Engineer: The surface this nanobody covers belongs to a Staphylococcus protein of the staphylococcal accessory regulator family, and takes in parts of its helices, its strands and the loops between them.

The target sequence is: MKLEEALIVSNEVRKAIKRKSKLSAFDYYVWSELISIYIEQDSVIYIKSFVEGISQKTKIDKMKVVTSLKKLDYIGFIHKHKSDIDERKVYLSVDKKQYELFKDLSQSVTEQLKKLH

The starting nanobody is: QVQLQESGGGLVQAGGSLRLSCAASGTDISPRAVGWYRQAPGKEREFVAAINGLDRTKYADSVKGRFTISRDNAKNTVYLQMNSLKPEDTAVYYCAVLLGLSGGEGDVEYWGQGTQVTVSS

This is the structural model for those sequences.
Amino acid sequence: MKLEEALIVSNEVRKAIKRKSKLSAFDYYVWSELISIYIEQDSVIYIKSFVEGISQKTKIDKMKVVTSLKKLDYIGFIHKHKSDIDERKVYLSVDKKQYELFKDLSQSVTEQLKKLH
Amino acid sequence: QVQLQESGGGLVQAGGSLRLSCAASGTDISPRAVGWYRQAPGKEREFVAAINGLDRTKYADSVKGRFTISRDNAKNTVYLQMNSLKPEDTAVYYCAVLLGLSGGEGDVEYWGQGTQVTVSS
């Protein structure tokens, strides 16, 4: 794919995500990564480990990942839980309603991108 | 206060079936992992089954294919359907709220009171 085509596609993807979900592309990425890990992993997902992993992969500051998770929790797209076993730890989860919402929004974004091409 | 109340235990002949229920109060189990552990006399408590908020399940090898965990979020309740019961399934069964599906007791946030299941030969 040529650079000009990649830039056009990238901008169209960003606009479709914002239109359908009201999320920035980064917020959507954080959401999708949490979903992907949660459906595969047996062990608890602690916020500190997840934030470290995203920050290392993207080279984006940890605080921006934390802010994204706070937003996702506030709008009801994920759950943040304070651990009763260790009050200093916060863990993350996704319920069935939230997973189905993610799938529906992802499909809606995909369909919008098809219409523009 | 989170409380977990098990029911459905009892005496059953080998090969029979029982369905355990665990009603939760003081927390919404919809976004949480919930599961079952059991403790036979003179033995350590062991993992049986768990289900998370996406309905992904995990089973101990000893019960796989015979037991089915499920949940009803509207009733804030988790179930354990136990089929093809064996005398070695005799134990006190405990409901638990979990951090995840790893099966270790270190992941247990809250324990239920327990219900006795006795399988006679």

Analyst: All structures and binding outcomes here are model outputs, not measurements. Numbering is sequential along each chain, with no antibody scheme. The binder's CDR1 lies by target His79, His81 and Tyr91, CDR2 spans Tyr38, Asp42 and Lys96, and CDR3 reaches Asp42, Val44 and Tyr91.

Engineer: Each candidate adds a mutation to the incumbent, the best design so far. Which way does leucine in place of the binder's Arg56, in CDR2, shift affinity?

Analyst: Downward; predicted affinity drops. Arginine forms a salt bridge with target Asp42 and hydrogen bonds to the backbone of Glu40 and Gln41. Leucine's hydrocarbon side chain can do neither and only grazes target Ile39. The starting design stays.

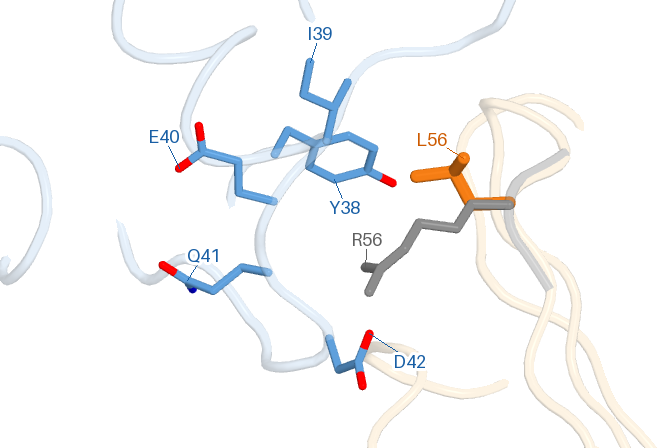
Leucine (orange) in place of Arg56 (gray), with target residues Tyr38 through Asp42 in blue. Here and below, any dashes link polar atoms that lie close in one sampled model; a bond that most other predictions lack is treated as absent in the text.

Engineer: What is the binding consequence of serine in place of Gly53, also in CDR2?

Analyst: Enhanced binding is predicted, and this candidate becomes the incumbent. Glycine makes a backbone hydrogen bond with target Lys96, whereas serine bonds to Tyr38 and the backbone of Val94. Adding a small hydroxyl-bearing side chain seems to outweigh some lost contacts at binder Leu54 and Arg56.

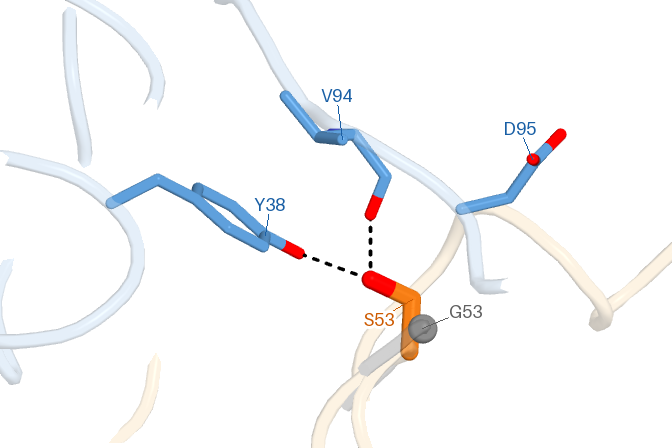
Serine in place of Gly53, with target Tyr38, Val94 and Asp95.

Engineer: Would glutamine in place of Arg56 make the binder worse or better?

Analyst: Much worse, by prediction. In the incumbent, arginine bonds to the backbone of target Ile39 and Glu40 and pairs with Asp42. Glutamine keeps only the Ile39 bond, suggesting that polarity cannot replace charge and reach.

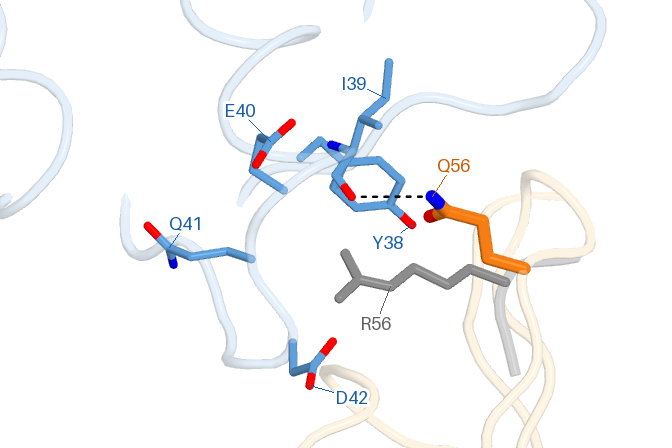
Glutamine in place of Arg56, with target Tyr38 through Asp42.

Engineer: Where does asparagine in place of Arg32, in CDR1, send affinity?

Analyst: Steeply downward, in the model. Arginine rests against target His81 and hydrogen bonds to Tyr91, while the shorter asparagine just brushes His81. New hydrogen bonds appear elsewhere, but binder Lys58 loses its salt bridge to Asp42 and binder Glu109 its bond to Tyr91.

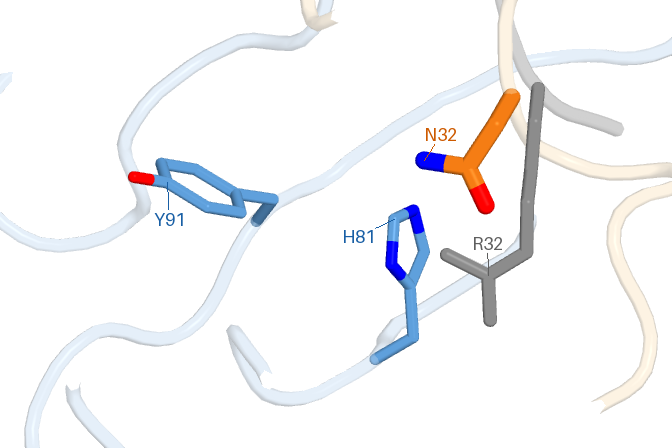
Asparagine in place of Arg32, with target His81 and Tyr91.

Engineer: How does binding respond to tyrosine in place of Arg56?

Analyst: Predicted binding is greatly reduced. Tyrosine finds no lasting partner where arginine engages target Ile39, Glu40 and Asp42, and binder Lys58 also lets go of Asp42. This acidic patch appears to need the long, positive side chain.

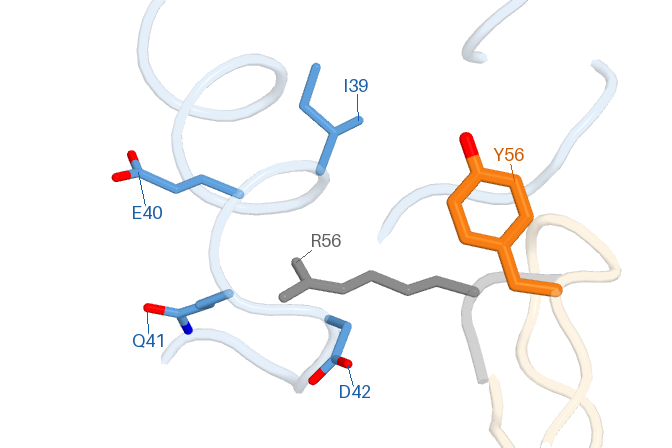
Tyrosine in place of Arg56, with target Ile39 through Asp42.

Engineer: Would valine in place of Ser102, in CDR3, help or hurt?

Analyst: Neither, as modelled, so serine stays. Its backbone hydrogen bond with target Asp42 gives way to valine leaning on Ser43, apparently an even trade.

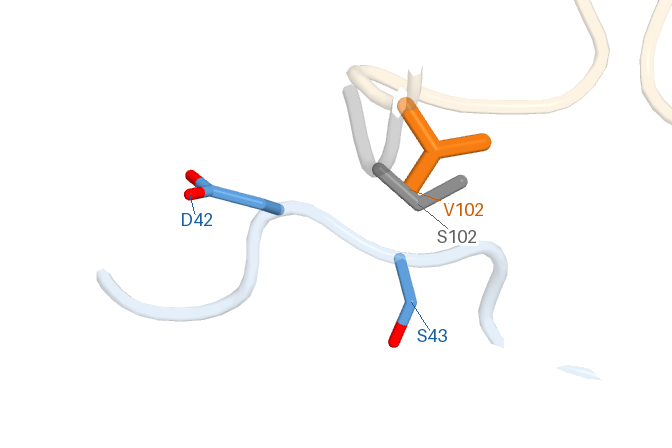
Valine in place of Ser102, with target Asp42 and Ser43.

Engineer: Which way does methionine in place of Leu101, in CDR3, move affinity?

Analyst: Neither way; predicted affinity is about unchanged. Both residues lie against target Asp42 and share a backbone hydrogen bond with it, as suits two nonpolar side chains of similar size. Leucine remains.

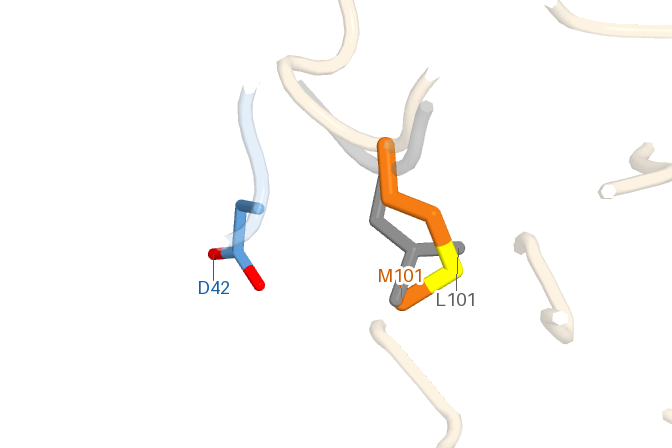
Methionine in place of Leu101, with target Asp42.

Engineer: What follows for binding from arginine in place of the incumbent's Ser53?

Analyst: Sharply reduced binding is predicted. Serine bonds to target Tyr38 and the Val94 backbone, but with arginine the model settles on no reliable arrangement, so new contacts cannot be read. A spot that accepts glycine and serine may lack room for it.

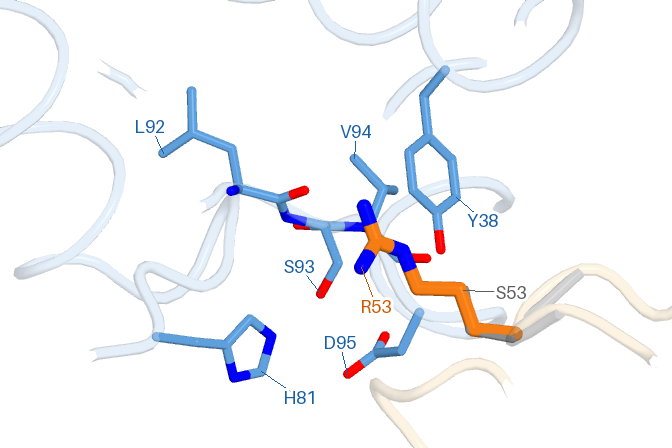
Arginine in place of Ser53, laid onto the earlier design's pose, with target Tyr38, His81 and Leu92 through Asp95.

Engineer: Is the binder better or worse with methionine in place of Asn52, in CDR2?

Analyst: Worse, according to the prediction. Asparagine only skims target Tyr38, while methionine reaches Asp42 and Ser43. Meanwhile binder Pro31 leaves His81, and binder Arg32 and Glu109 lose their hydrogen bonds to Tyr91. The local gain seems to unsettle the strand side of the interface.

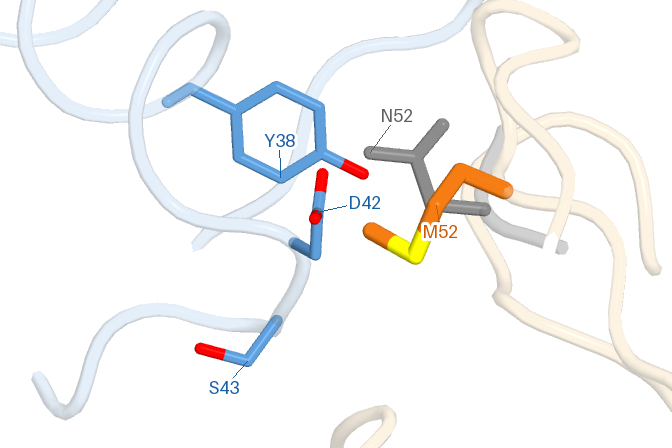
Methionine in place of Asn52, with target Tyr38, Asp42 and Ser43.

Engineer: And the direction for phenylalanine in place of Asn52?

Analyst: Far downward for computed affinity. The ring meets target Asp42 instead of Tyr38, while binder Pro31 loses His81, Leu54 loses Asp95 and Leu101 no longer nestles against Asp42. As with methionine, extra bulk probably displaces more useful contacts.

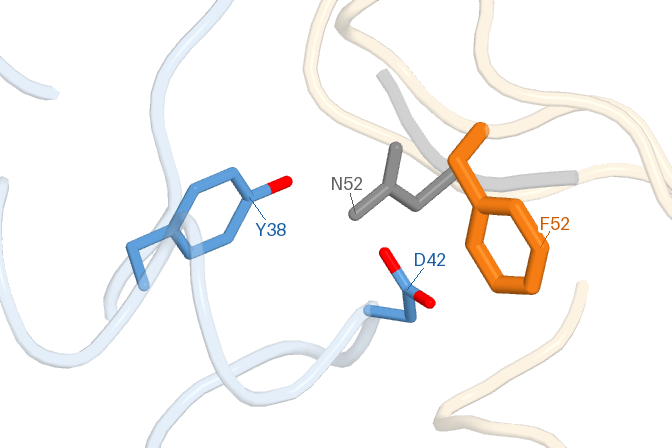
Phenylalanine in place of Asn52, with target Tyr38 and Asp42.

Engineer: What does phenylalanine in place of Leu54, in CDR2, do to binding?

Analyst: It greatly reduces predicted binding. Leucine sits among target Tyr38, Asp95, Lys96 and Tyr99. Phenylalanine keeps the tyrosines and adds Ile39 but gives up Asp95 and Lys96, and binder Glu109 loses its bond to Tyr91. The flat ring may fit less well than a branched chain.

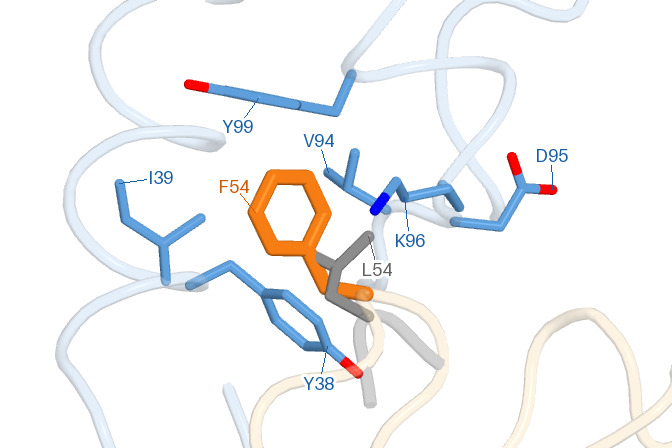
Phenylalanine in place of Leu54, with target Tyr38, Ile39, Val94, Asp95, Lys96 and Tyr99.

Engineer: Would tyrosine in place of Leu101 be better or worse?

Analyst: Worse, the model says. Tyrosine retains leucine's contacts with target Asp42 and even adds a hydrogen bond to it, so the contacts do not explain the drop.

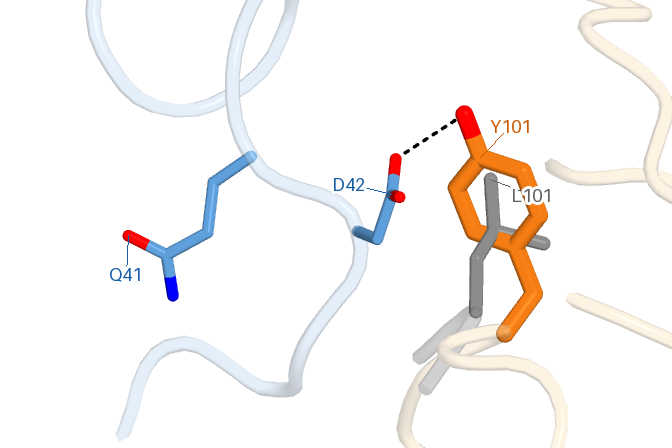
Tyrosine in place of Leu101, with target Gln41 and Asp42.

Engineer: How does methionine in place of Leu99, in CDR3, shift affinity?

Analyst: Upward; predicted affinity rises, and the incumbent now carries Ser53 and Met99. Both side chains press against target Val44 and Tyr91. Flexible methionine may follow that hydrophobic surface more closely, though the unchanged partners leave this a guess.

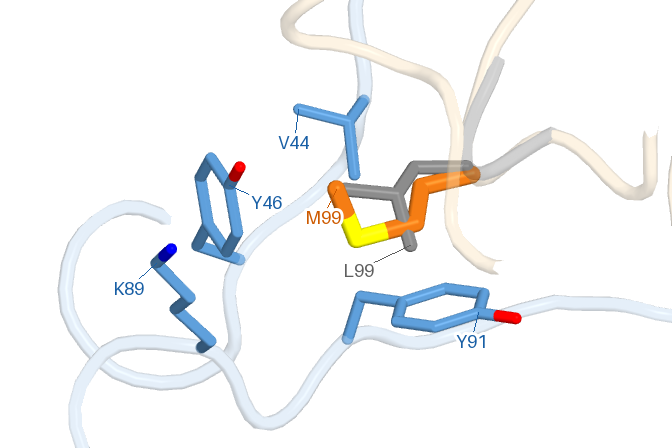
Methionine in place of Leu99, with target Val44, Tyr46, Lys89 and Tyr91.

Engineer: What is the consequence of serine in place of Asp28, in CDR1?

Analyst: Essentially unaltered binding is expected, so aspartate stays. Neither residue keeps in touch with the target, which probably explains why removing the charge matters little.

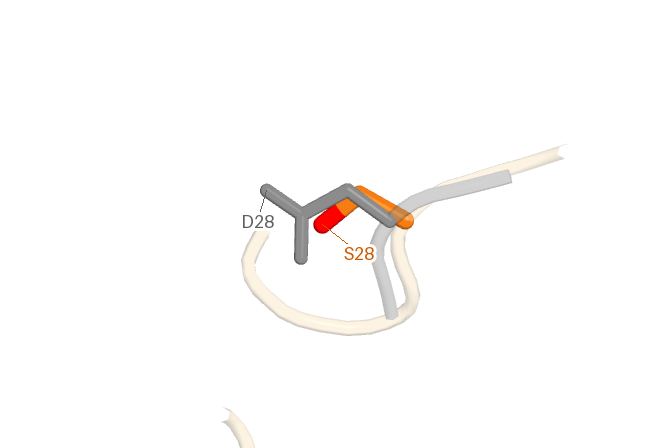
Serine in place of Asp28, with no target residue near enough to draw.

Engineer: Would tyrosine in place of Arg32 improve the binder or weaken it?

Analyst: Weaken it greatly, as predicted. Tyrosine touches target His81 and Tyr91 but lacks arginine's hydrogen bond to Tyr91, and new bonds from binder Glu109 to Ser83 and Asp84 do not compensate. Asparagine lacks that bond too, so it, or arginine's charge, probably matters.

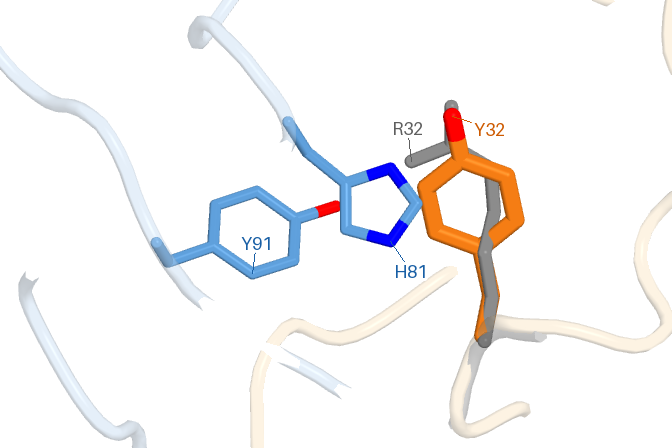
Tyrosine in place of Arg32, with target His81 and Tyr91.

Engineer: With Met99 present, which way does phenylalanine in place of Leu54 take affinity?

Analyst: Downward again in the prediction, though less steeply. The ring now touches target Ile39, Lys96 and Tyr99, giving up leucine's contacts with Tyr38 and Asp95. In both backgrounds it shifts toward Ile39 and away from Asp95, which suggests a shape mismatch.

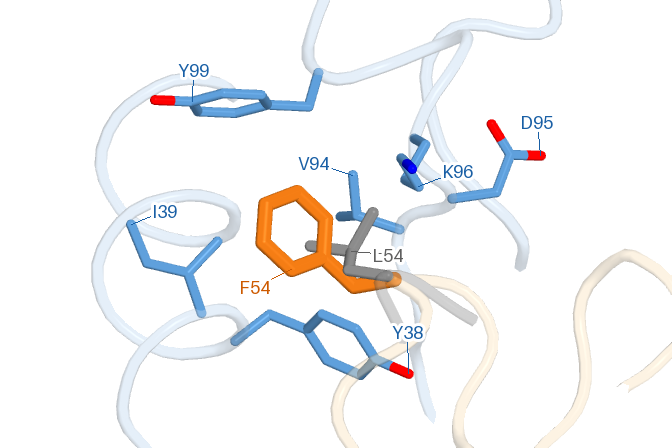
Phenylalanine in place of Leu54 in the Met99 design, with target Tyr38, Ile39, Val94, Asp95, Lys96 and Tyr99.

Engineer: How does binding fare with alanine in place of Leu101?

Analyst: Modelled binding is reduced. Alanine preserves the backbone hydrogen bond with target Asp42 but loses leucine's packing there, and binder Arg56 loses its bond to Glu40. Taken with methionine and tyrosine, this points to a medium-sized nonpolar side chain.

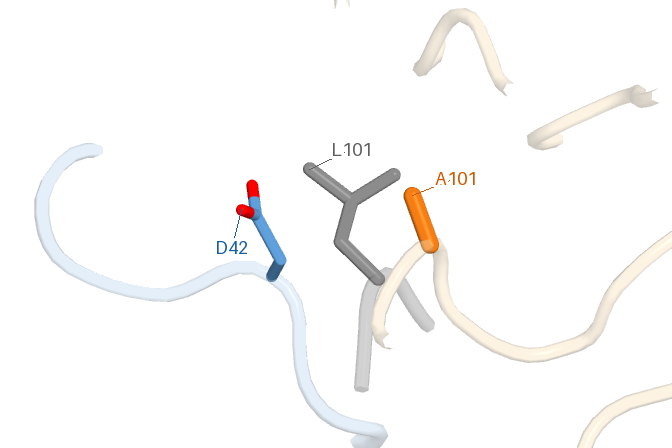
Alanine in place of Leu101, with target Asp42.

Engineer: Is methionine in place of Val34, in CDR1, better or worse?

Analyst: Neither, by prediction, and valine is kept. The position makes no sustained contact with the target in either form, so the swap likely leaves the interface alone.

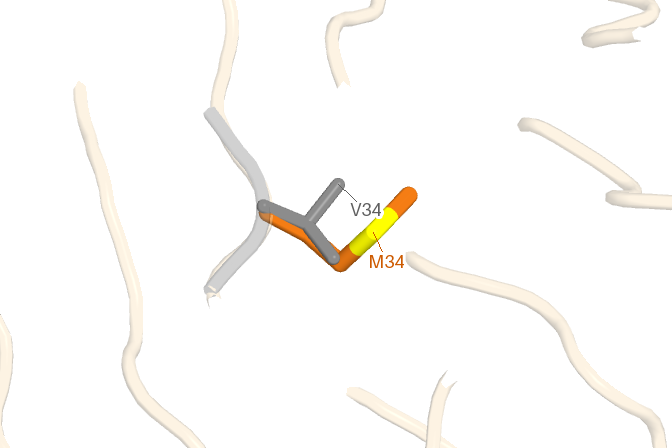
Methionine in place of Val34, with no target residue near enough to draw.

Engineer: In which direction does leucine in place of Gly100, in CDR3, push affinity?

Analyst: Strongly downward, as computed. Glycine lightly touches target Asp42 and Val44, while leucine settles against Ser43 and Val44. However, binder Leu101 loses its backbone bond with Asp42, Arg56 its bond to Glu40, and Leu54 its contact with Lys96. Glycine's small size or backbone freedom probably lets the loop sit properly.

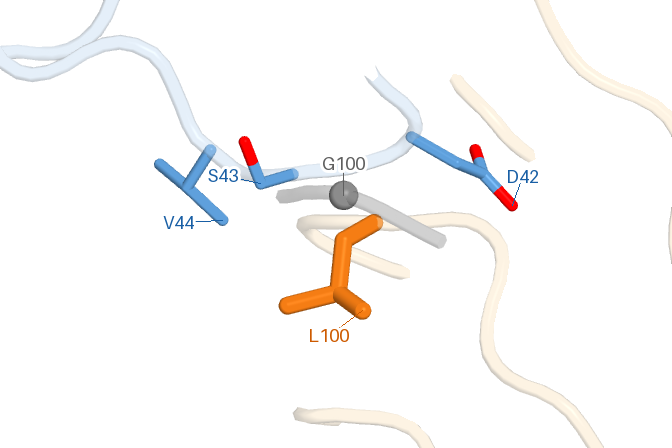
Leucine in place of Gly100, with target Asp42, Ser43 and Val44.

Engineer: Which design comes out best overall?

Analyst: The one with serine in place of Gly53 and methionine in place of Leu99. It is predicted to bind far better than the start, and its interface is modelled with confidence.

Its sequence is: QVQLQESGGGLVQAGGSLRLSCAASGTDISPRAVGWYRQAPGKEREFVAAINSLDRTKYADSVKGRFTISRDNAKNTVYLQMNSLKPEDTAVYYCAVLMGLSGGEGDVEYWGQGTQVTVSS

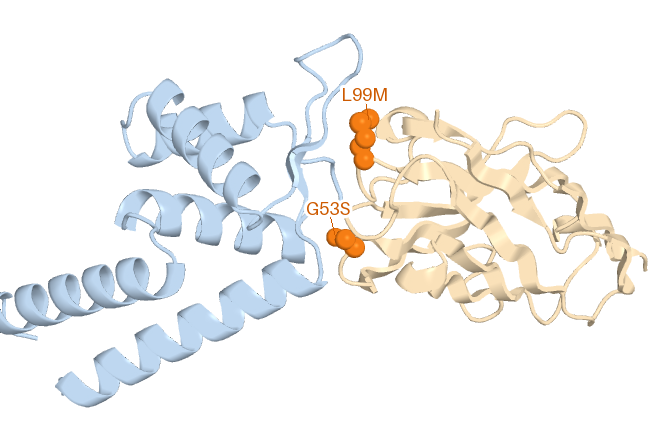
The final complex, with the target pale blue, the binder pale orange and the side chains that differ from the start as orange spheres.

Engineer: So what does this target want from a binder?

Analyst: The predictions favor positive charge facing target Asp42, above all from binder Arg56, with Lys58 alongside. They favor Arg32 against target His81 and Tyr91, and a small, hydrogen-bonding serine at binder position 53 for Tyr38 and the Val94 backbone. Binder Pro31, Asp55 and Glu109 also hold target His79, Lys96 and Tyr91 respectively, though no candidate tests them.

Among the binder's nonpolar positions, the predictions prefer leucine at 54 between target Tyr38 and Tyr99, methionine at 99 over Val44 and Tyr91, and leucine or methionine at 101 beside Asp42. Binder positions 28, 34 and 102 tolerate the swaps tried. They disfavor replacing Arg32 or Arg56, adding bulk at 52, 53 or 100, putting an aromatic ring at 54 or 101, and shrinking 101 to alanine. Here, a new contact is often a poor bargain when established ones give way for it.